# Reading a nanobody interface with a bacterial HAD-superfamily hydrolase

Target, a bacterial HAD-superfamily hydrolase (subfamily IA, variant 1): MAKAVLFDLDGTLLDRDTSIKQFVAAQYDRLITHLNHISKANYISRFIELDCHGHVWKDKVYRELVAEFEIREVSWQALLQDYETQFQGHCVPFPFLVEMLTRLKQQGYSLGIVSNGLGTFQTRAIEGLGIQDYFEVILISEIEQVRKPQAEIFHRAAKRLGVIAKNSVFIGDHPEADIMGAKNVEMKAIWKRSLHWQEAKGADAIIDELDEIPSILQQFESSC

Starting nanobody: EVQLVESGGGLVKPGGSLRLSCAASGFTFSNYDMAWFRQAPGKEREFVSAISSGGKIGYADSVKGRFTISRDNAKNSLYLQMNSLRAEDTAVYYCAAWLIGLDYVGLPYWGQGTLVTVSS

Predicted complex (target, then binder):
Amino acid sequence: MAKAVLFDLDGTLLDRDTSIKQFVAAQYDRLITHLNHISKANYISRFIELDCHGHVWKDKVYRELVAEFEIREVSWQALLQDYETQFQGHCVPFPFLVEMLTRLKQQGYSLGIVSNGLGTFQTRAIEGLGIQDYFEVILISEIEQVRKPQAEIFHRAAKRLGVIAKNSVFIGDHPEADIMGAKNVEMKAIWKRSLHWQEAKGADAIIDELDEIPSILQQFESSC
Amino acid sequence: EVQLVESGGGLVKPGGSLRLSCAASGFTFSNYDMAWFRQAPGKEREFVSAISSGGKIGYADSVKGRFTISRDNAKNSLYLQMNSLRAEDTAVYYCAAWLIGLDYVGLPYWGQGTLVTVSS
């Protein structure tokens, strides 16, 4: 019997916090001759504050940076476009990502990604991690025109993998979009612990590291 | 066809000096921002220094006061004077060029690199 495992991207497979810090540092260095009235540390720290862990649109972030730091030689539109095209080269995976995915494929699981985000940007991030070929389906909310935690996107993902939701496991870091969303369609849910959230009510298991996943999935099969 | 060709690398003792050159062709050199990056074995490429088309200069903190970047628009050449070299400066050094304007940040062109080894 084929089983399906669905993953969130940001904060689950991609270490977004580290990836953002690396990108912003690199952006500053490439543009230092146009940004040299701003210290590198101040540019990075202010970007991270304005980004608010990804909850603020990057056009707003760059508009505020340009205004606050009086950046006159590069527009906020050019900085945004640099972010959209260059972030791909700074995608840092969480530890054990490839080992975990390889192990799940060897155990016969069908794999998918369900990500809330912009179509082209999220696709580039998956490519930047080099993990595209592990997944039979990739659903991105902008492309699908539905988003987590709406039930439709979970059912759509399971259907495309050839299973029903109750025979699927969802792994994510967001207590509402990932965990509550998956539980509402009767998936089992694994919460990857995050510094941004205190708890994820309803999770069937909690992990700190990706390499914990294979044994937890086997435990789920034994309890059926 | 854009070409960036680095030269001047070699073996040098700690405390020594080297001058790197980058000969550029295939674009209007005076309009481009130029930079030096380096990559030590097993490490990611890191920024060293940049000089804009308008002559503004930036340095990585690790090289300030020891390295001097310059350009000669008449010779289409970029230079890096490296003084007080340390073992940690051992790397392949790359020349980079890109066009930066108000509405555009271009993708960089890269040279092939020149090896600098600092050892006793």
């Amino acid at each position: 019997m084929a089983k399906a495992v669905l993953f969130d991207l940001d904060g689950t497979l991609l270490d977004r916090d580290t990836s953002i810090k690396q990108f912003v540092a690199a952006q500053y260095d490439r543009l230092i001759t146009h940004l040299n009235h701003i210290s590198k540390a101040n540019y990075i720290s202010r970007f991270i504050e304005l980004d608010c862990h990804g909850h603020v649109w990057k056009d707003k972030v760059y508009r505020e940076l340009v205004a606050e730091f009086e950046i006159r030689e590069v527009s906020w539109q050019a900085l945004l476009q640099d972010y959209e095209t260059q972030f791909q080269g700074h995608c840092v995976p969480f530890p054990f990502l490839v080992e975990m995915l390889t192990r799940l494929k060897q155990q016969g699981y069908s794999l998918g990604i369900v990500s809330n985000g912009l179509g082209t940007f999220q696709t580039r991030a998956i490519e930047g991690l080099g993990i595209q070929d592990y997944f039979e389906v990739i659903l991105i909310s902008e492309i699908e025109q539905v988003r987590k935690p709406q039930a439709e996107i979970f059912h759509r993902a399971a259907k495309r993998l050839g299973v029903i939701a109750k025979n699927s496991v969802f792994i994510g870091d967001h207590p509402e979009a990932d965990i509550m969303g998956a539980k509402n369609v009767e998936m089992k849910a694994i919460w990857k612990r995050s510094l941004h959230w205190q708890e994820a009510k309803g999770a069937d298991a909690i992990i700190d590291e990706l390499d914990e996943i294979p044994s937890i999935l086997q435990q789920f099969e034994s309890s059926c | 066809e854009v070409q960036l060709v680095e030269s001047g690398g070699g073996l040098v003792k700690p405390g020594g000096s080297l001058r790197l050159s980058c000969a550029a062709s295939g674009f209007t050199f005076s309009n481009y921002d130029m930079a030096w990056f380096r990559q030590a074995p097993g490490k990611e490429r890191e920024f060293v220094s940049a000089i804009s088309s308008g002559g503004k200069i930036g340095y990585a903190d690790s090289v300030k006061g020891r390295f001097t970047i310059s350009r000669d628009n008449a010779k289409n050449s970029l230079y890096l004077q490296m003084n007080s070299l340390r073992a940690e400066d051992t790397a392949v050094y790359y020349c980079a060029a890109w066009l930066i304007g108000l509405d555009y940040v271009g993708l960089p062109y890269w040279g092939q690199g020149t090896l600098v080894t600092v050892s006793s």

The site comprises two helical stretches of the target, Asp29 to His34 and the region around Ala78 and Asp82, plus the loop from Arg72 to Ser75. Numbering is sequential along each chain and follows no antibody scheme.

Every structure here is computed, and each change in binding is a model's prediction rather than a measurement. Each step mutates the incumbent, the best nanobody so far.

## CDR2 beside the target's Thr33

How would mutating lysine 56 to arginine change the interaction with the target? It likely wouldn't, according to the prediction. Lys56 rests against the target's Thr33 and forms a salt bridge with Glu73. Arginine keeps that bridge and trades the packing for hydrogen bonds to His34 and the Thr33 backbone, apparently an even exchange. Lysine stays.

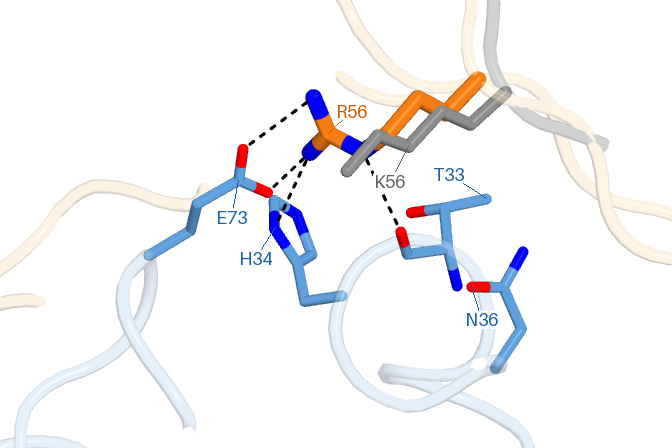
Lysine 56 (gray) to arginine (orange), with the target's Thr33, His34, Asn36 and Glu73 in blue. In every panel, a dashed line is a polar contact in that particular model; the text counts only contacts that most of the models share.

## CDR3 along the target's loop and helices

Would leucine 102 to isoleucine strengthen the binder's grip? No, predicted binding stays roughly where it was. Side-chain contact shifts from the target's Val74 and Ser75 to Glu73 and Val74, while both backbone hydrogen bonds to Ser75 survive. Either branched hydrocarbon seems to suit this loop, and the incumbent keeps leucine.

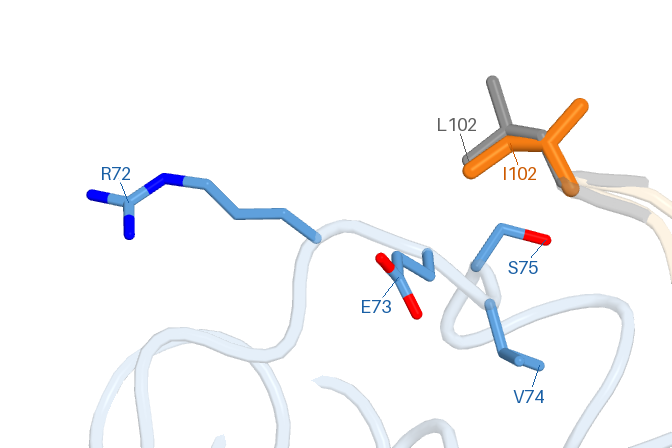
Leucine 102 to isoleucine, beside the target's Arg72 through Ser75.

Does leucine 102 to glutamine make this a weaker binder? Yes, it is predicted to be weaker. The variant cannot be placed reliably, so its contacts are unknown. A polar amide may be a poor substitute for leucine against the target's nonpolar Val74. The mutation is dropped.

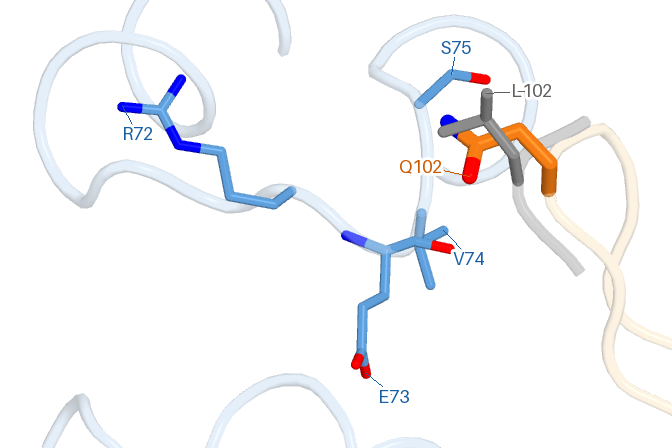
Leucine 102 to glutamine, with the target's Arg72 through Ser75.

How would valine 105 to isoleucine affect the interaction? It would strengthen it, the model predicts. Valine touches the target's Leu31, Ala78 and Asp82; isoleucine keeps these and also reaches Val74 and Leu79. Its extra carbon probably fills a largely hydrophobic space between the helices. The binder's Lys56 also gains a hydrogen bond to the target's Thr33 backbone. This variant becomes the incumbent.

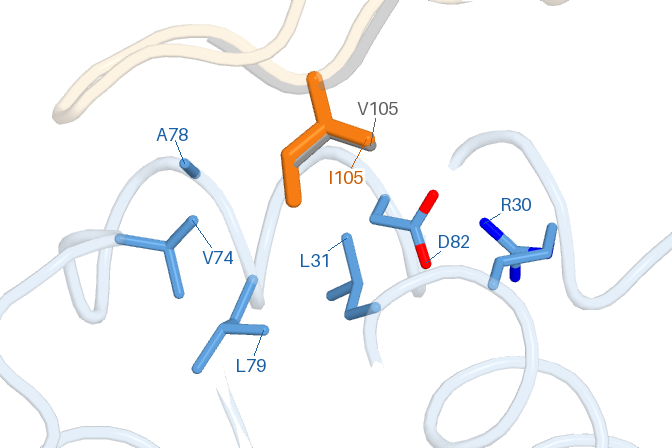
Valine 105 to isoleucine, among the target's Leu31, Val74, Ala78, Leu79 and Asp82.

Would isoleucine 105 to tyrosine tighten the grip? No, it greatly weakens the predicted grip, and no dependable binding arrangement emerges. The space that accepts valine and favors isoleucine is plausibly too small for an aromatic ring with a polar tip. Ile105 stays.

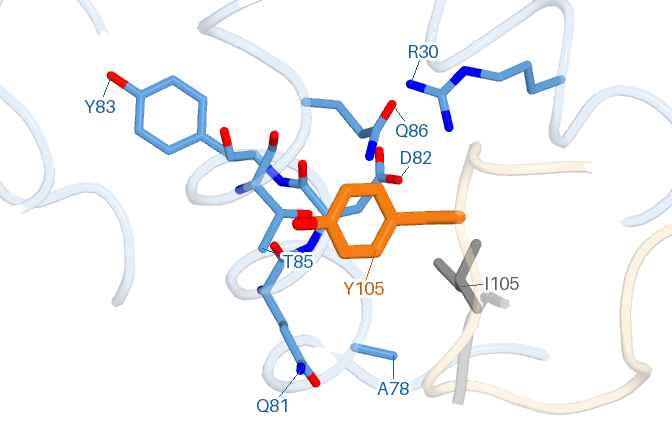
Isoleucine 105 to tyrosine, overlaid on the incumbent's pose, near the target's Arg30, Ala78, Gln81 and Asp82.

Do leucine 102 to proline and leucine 107 to glutamate together weaken the binder? Yes, computed binding is weaker. Pro102 retains the hydrogen bonds to the target's Ser75 but loses leucine's packing against Val74 and Ser75. Leu107 only grazes the target's Gln86, and glutamate finds no lasting partner. The binder's Lys56 also loses its hold on the target's Thr33. Lost packing may be the cause, but neither mutation can be blamed alone. Both are dropped.

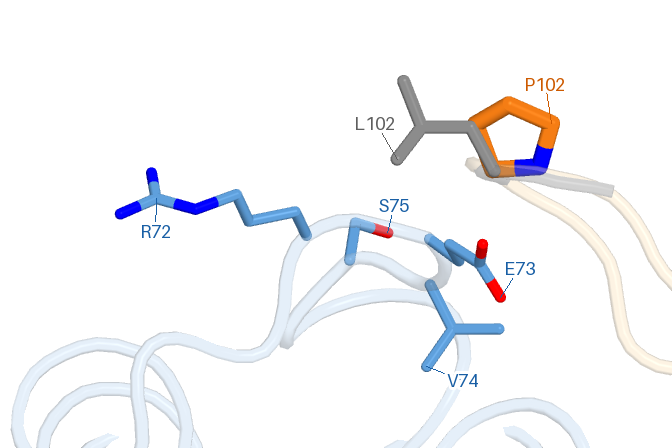
Leucine 102 to proline, beside the target's Arg72 through Ser75.

How would isoleucine 100 to asparagine, with leucine 107 to threonine, change the interaction? They would weaken it sharply in the prediction, leaving the binder's placement uncertain. Ile100 lies against the target's Leu31 and His34, whereas Leu107 is peripheral. Losing hydrophobic contact at position 100 is therefore a reasonable suspect, though this step cannot separate the two. The incumbent stands.

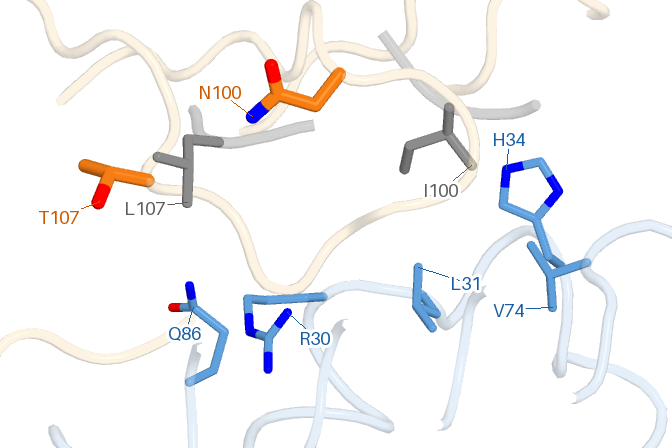
Isoleucine 100 to asparagine and leucine 107 to threonine, overlaid on the incumbent's pose, with the target's Arg30, Leu31, His34, Val74 and Gln86.

## Around the target's Thr33 and Ser75

Would glycine 58 to valine, with aspartate 103 to tyrosine, strengthen the grip? Yes, the pair strengthens predicted binding. In CDR2, Gly58 only brushes the target's Ile32 and Thr33; valine supplies a side chain that meets both, plus Asn36. In CDR3, Tyr103 lies against the target's Ser75, replacing aspartate's hydrogen bond. The binder's Asp33 also gains a hydrogen bond to the target's Thr33. Added packing at either position could contribute, and both mutations enter the incumbent.

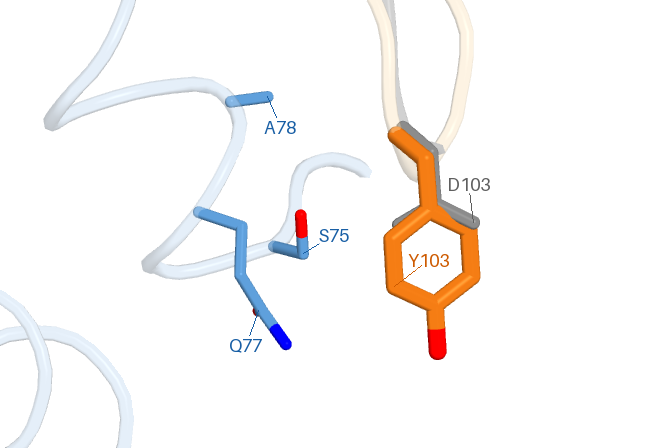
Aspartate 103 to tyrosine, near the target's Ser75, Gln77 and Ala78.

Does serine 52 to leucine make the nanobody a weaker binder? Yes, far weaker by prediction. This small CDR2 serine sits directly against the target's Thr33. The variant yields no trustworthy complex, but leucine plausibly needs more room than the helix allows. Serine is retained.

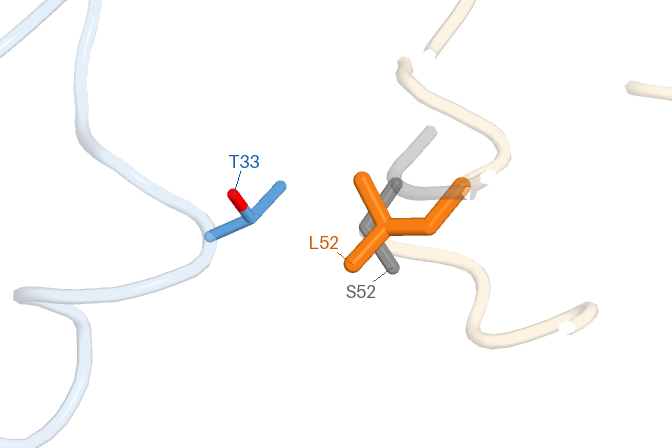
Serine 52 to leucine, beside the target's Thr33.

What would tyrosine 103 to glutamate do to the interaction? It is expected to weaken it. Glutamate hydrogen-bonds to the target's Ser75, as aspartate does, but gives up the ring's packing. A broad contact surface seems more useful here than an acidic hydrogen-bond partner. Tyr103 stays.

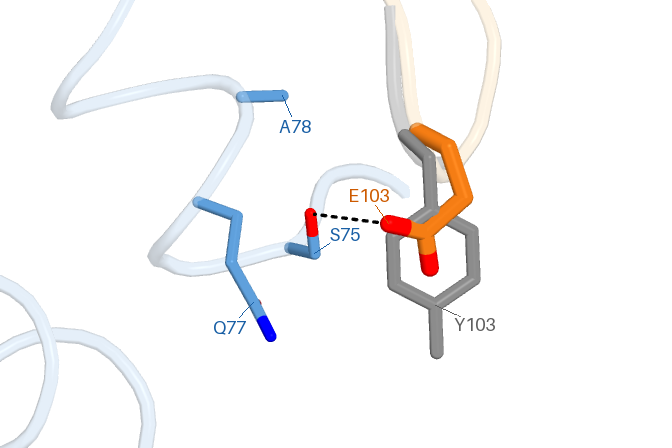
Tyrosine 103 to glutamate, with the target's Ser75, Gln77 and Ala78.

Would alanine 50 to glutamine improve the binder's hold? No, it weakens the modelled grip. Ala50 in CDR2 scarcely reaches the target's Ile32 and Thr33. Glutamine presses against both and hydrogen-bonds to Thr33 and the backbones of Asp29 and Arg30, while the binder's Asp33 loses its bond to that threonine. The added contacts don't explain the decline; crowding or the cost of burying an amide might. Alanine remains.

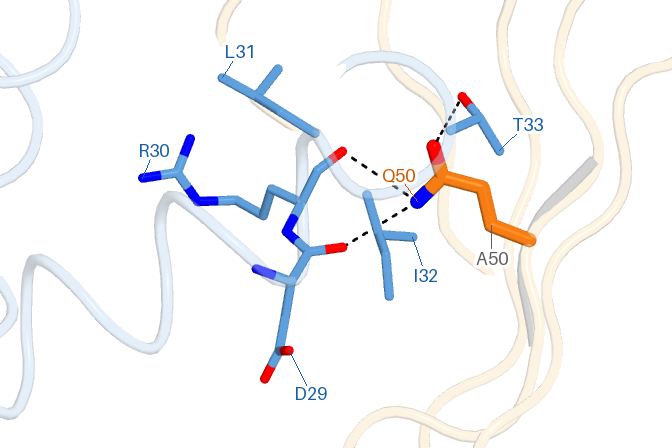
Alanine 50 to glutamine, along the target's Asp29 through Thr33.

Does leucine 102 to histidine weaken the binder? Yes, predicted binding falls. Histidine preserves the hydrogen bonds and packing with the target's Ser75 but loses Val74. A new backbone hydrogen bond from the binder's Ile105 to the target's Gln81 does not compensate. As with the other replacements here, aliphatic contact with Val74 appears to matter. Leucine is kept.

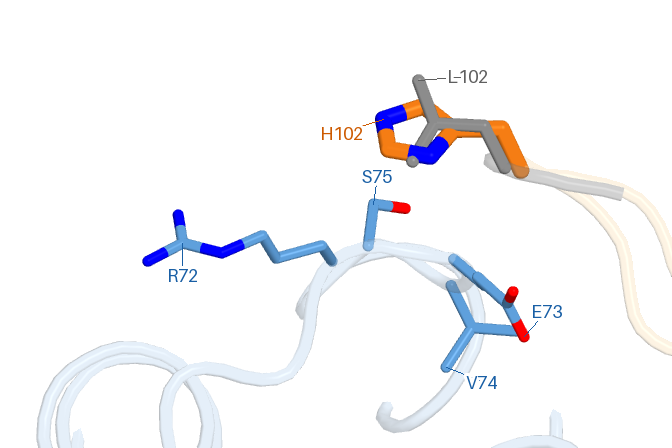
Leucine 102 to histidine, beside the target's Arg72 through Ser75.

## CDR3 near the target's Arg30 and Val74

How would tryptophan 98 to phenylalanine change the interaction? It would strengthen it greatly, the model predicts. Both rings lie against the target's Arg30, so that contact alone doesn't explain the gain. Elsewhere, the binder's Ile105 gains a backbone hydrogen bond to the target's Gln81, and the binder's Pro108 settles against the target's Gln86. The smaller ring may let CDR3 seat more closely. This variant becomes the incumbent.

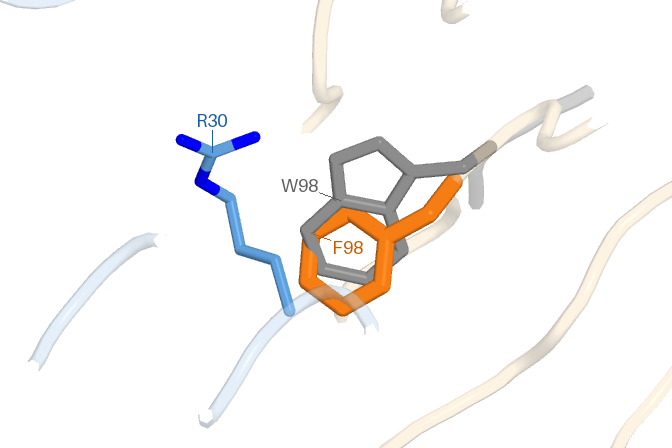
Tryptophan 98 to phenylalanine, beside the target's Arg30.

Would glycine 101 to serine strengthen the grip? No, computed binding stays about the same. Either residue only skims the target's Glu73, Val74 and Ala78, and the added hydroxyl appears to find no partner there. Glycine stays.

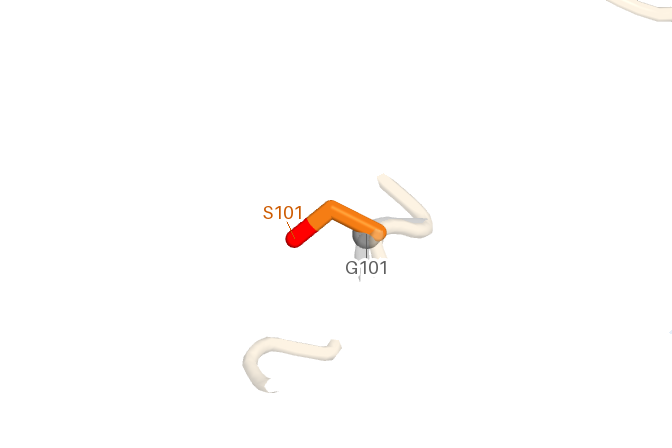
Glycine 101 to serine, with no target residue near enough to draw.

## What this target wants from a binder

The best design carries valine 105 to isoleucine, glycine 58 to valine, aspartate 103 to tyrosine and tryptophan 98 to phenylalanine. Its interface is confidently modelled, and it is predicted to bind far better than the starting nanobody.

Its sequence: EVQLVESGGGLVKPGGSLRLSCAASGFTFSNYDMAWFRQAPGKEREFVSAISSGGKIVYADSVKGRFTISRDNAKNSLYLQMNSLRAEDTAVYYCAAFLIGLYYIGLPYWGQGTLVTVSS

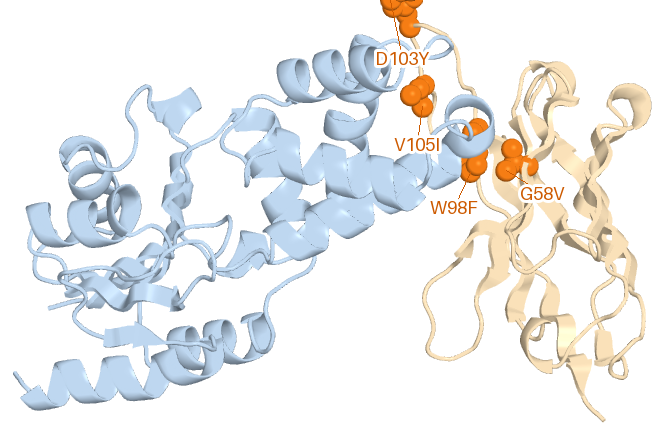
The final complex, with the target pale blue, the binder pale orange and the mutated side chains as orange spheres.

The predictions favor a closely fitted, largely hydrophobic CDR3: phenylalanine at 98 against the target's Arg30, isoleucine at 105 between the helices, and leucine or isoleucine at 102 against the target's Val74, with the backbone bonded to Ser75. They prefer tyrosine to glutamate at 103, and Ile100 probably helps by covering the target's Leu31 and His34.

Around the target's Thr33, they favor small binder residues at 50 and 52 and accept lysine or arginine at 56. The binder's Val58 and framework Phe37 and Phe47 add packing along this helix, while Asp33 in CDR1 supplies hydrogen bonds. The predictions argue against tyrosine at 105, leucine at 52, glutamine at 50 and polar side chains at 102: on this surface, fit appears to matter more than extra hydrogen bonds.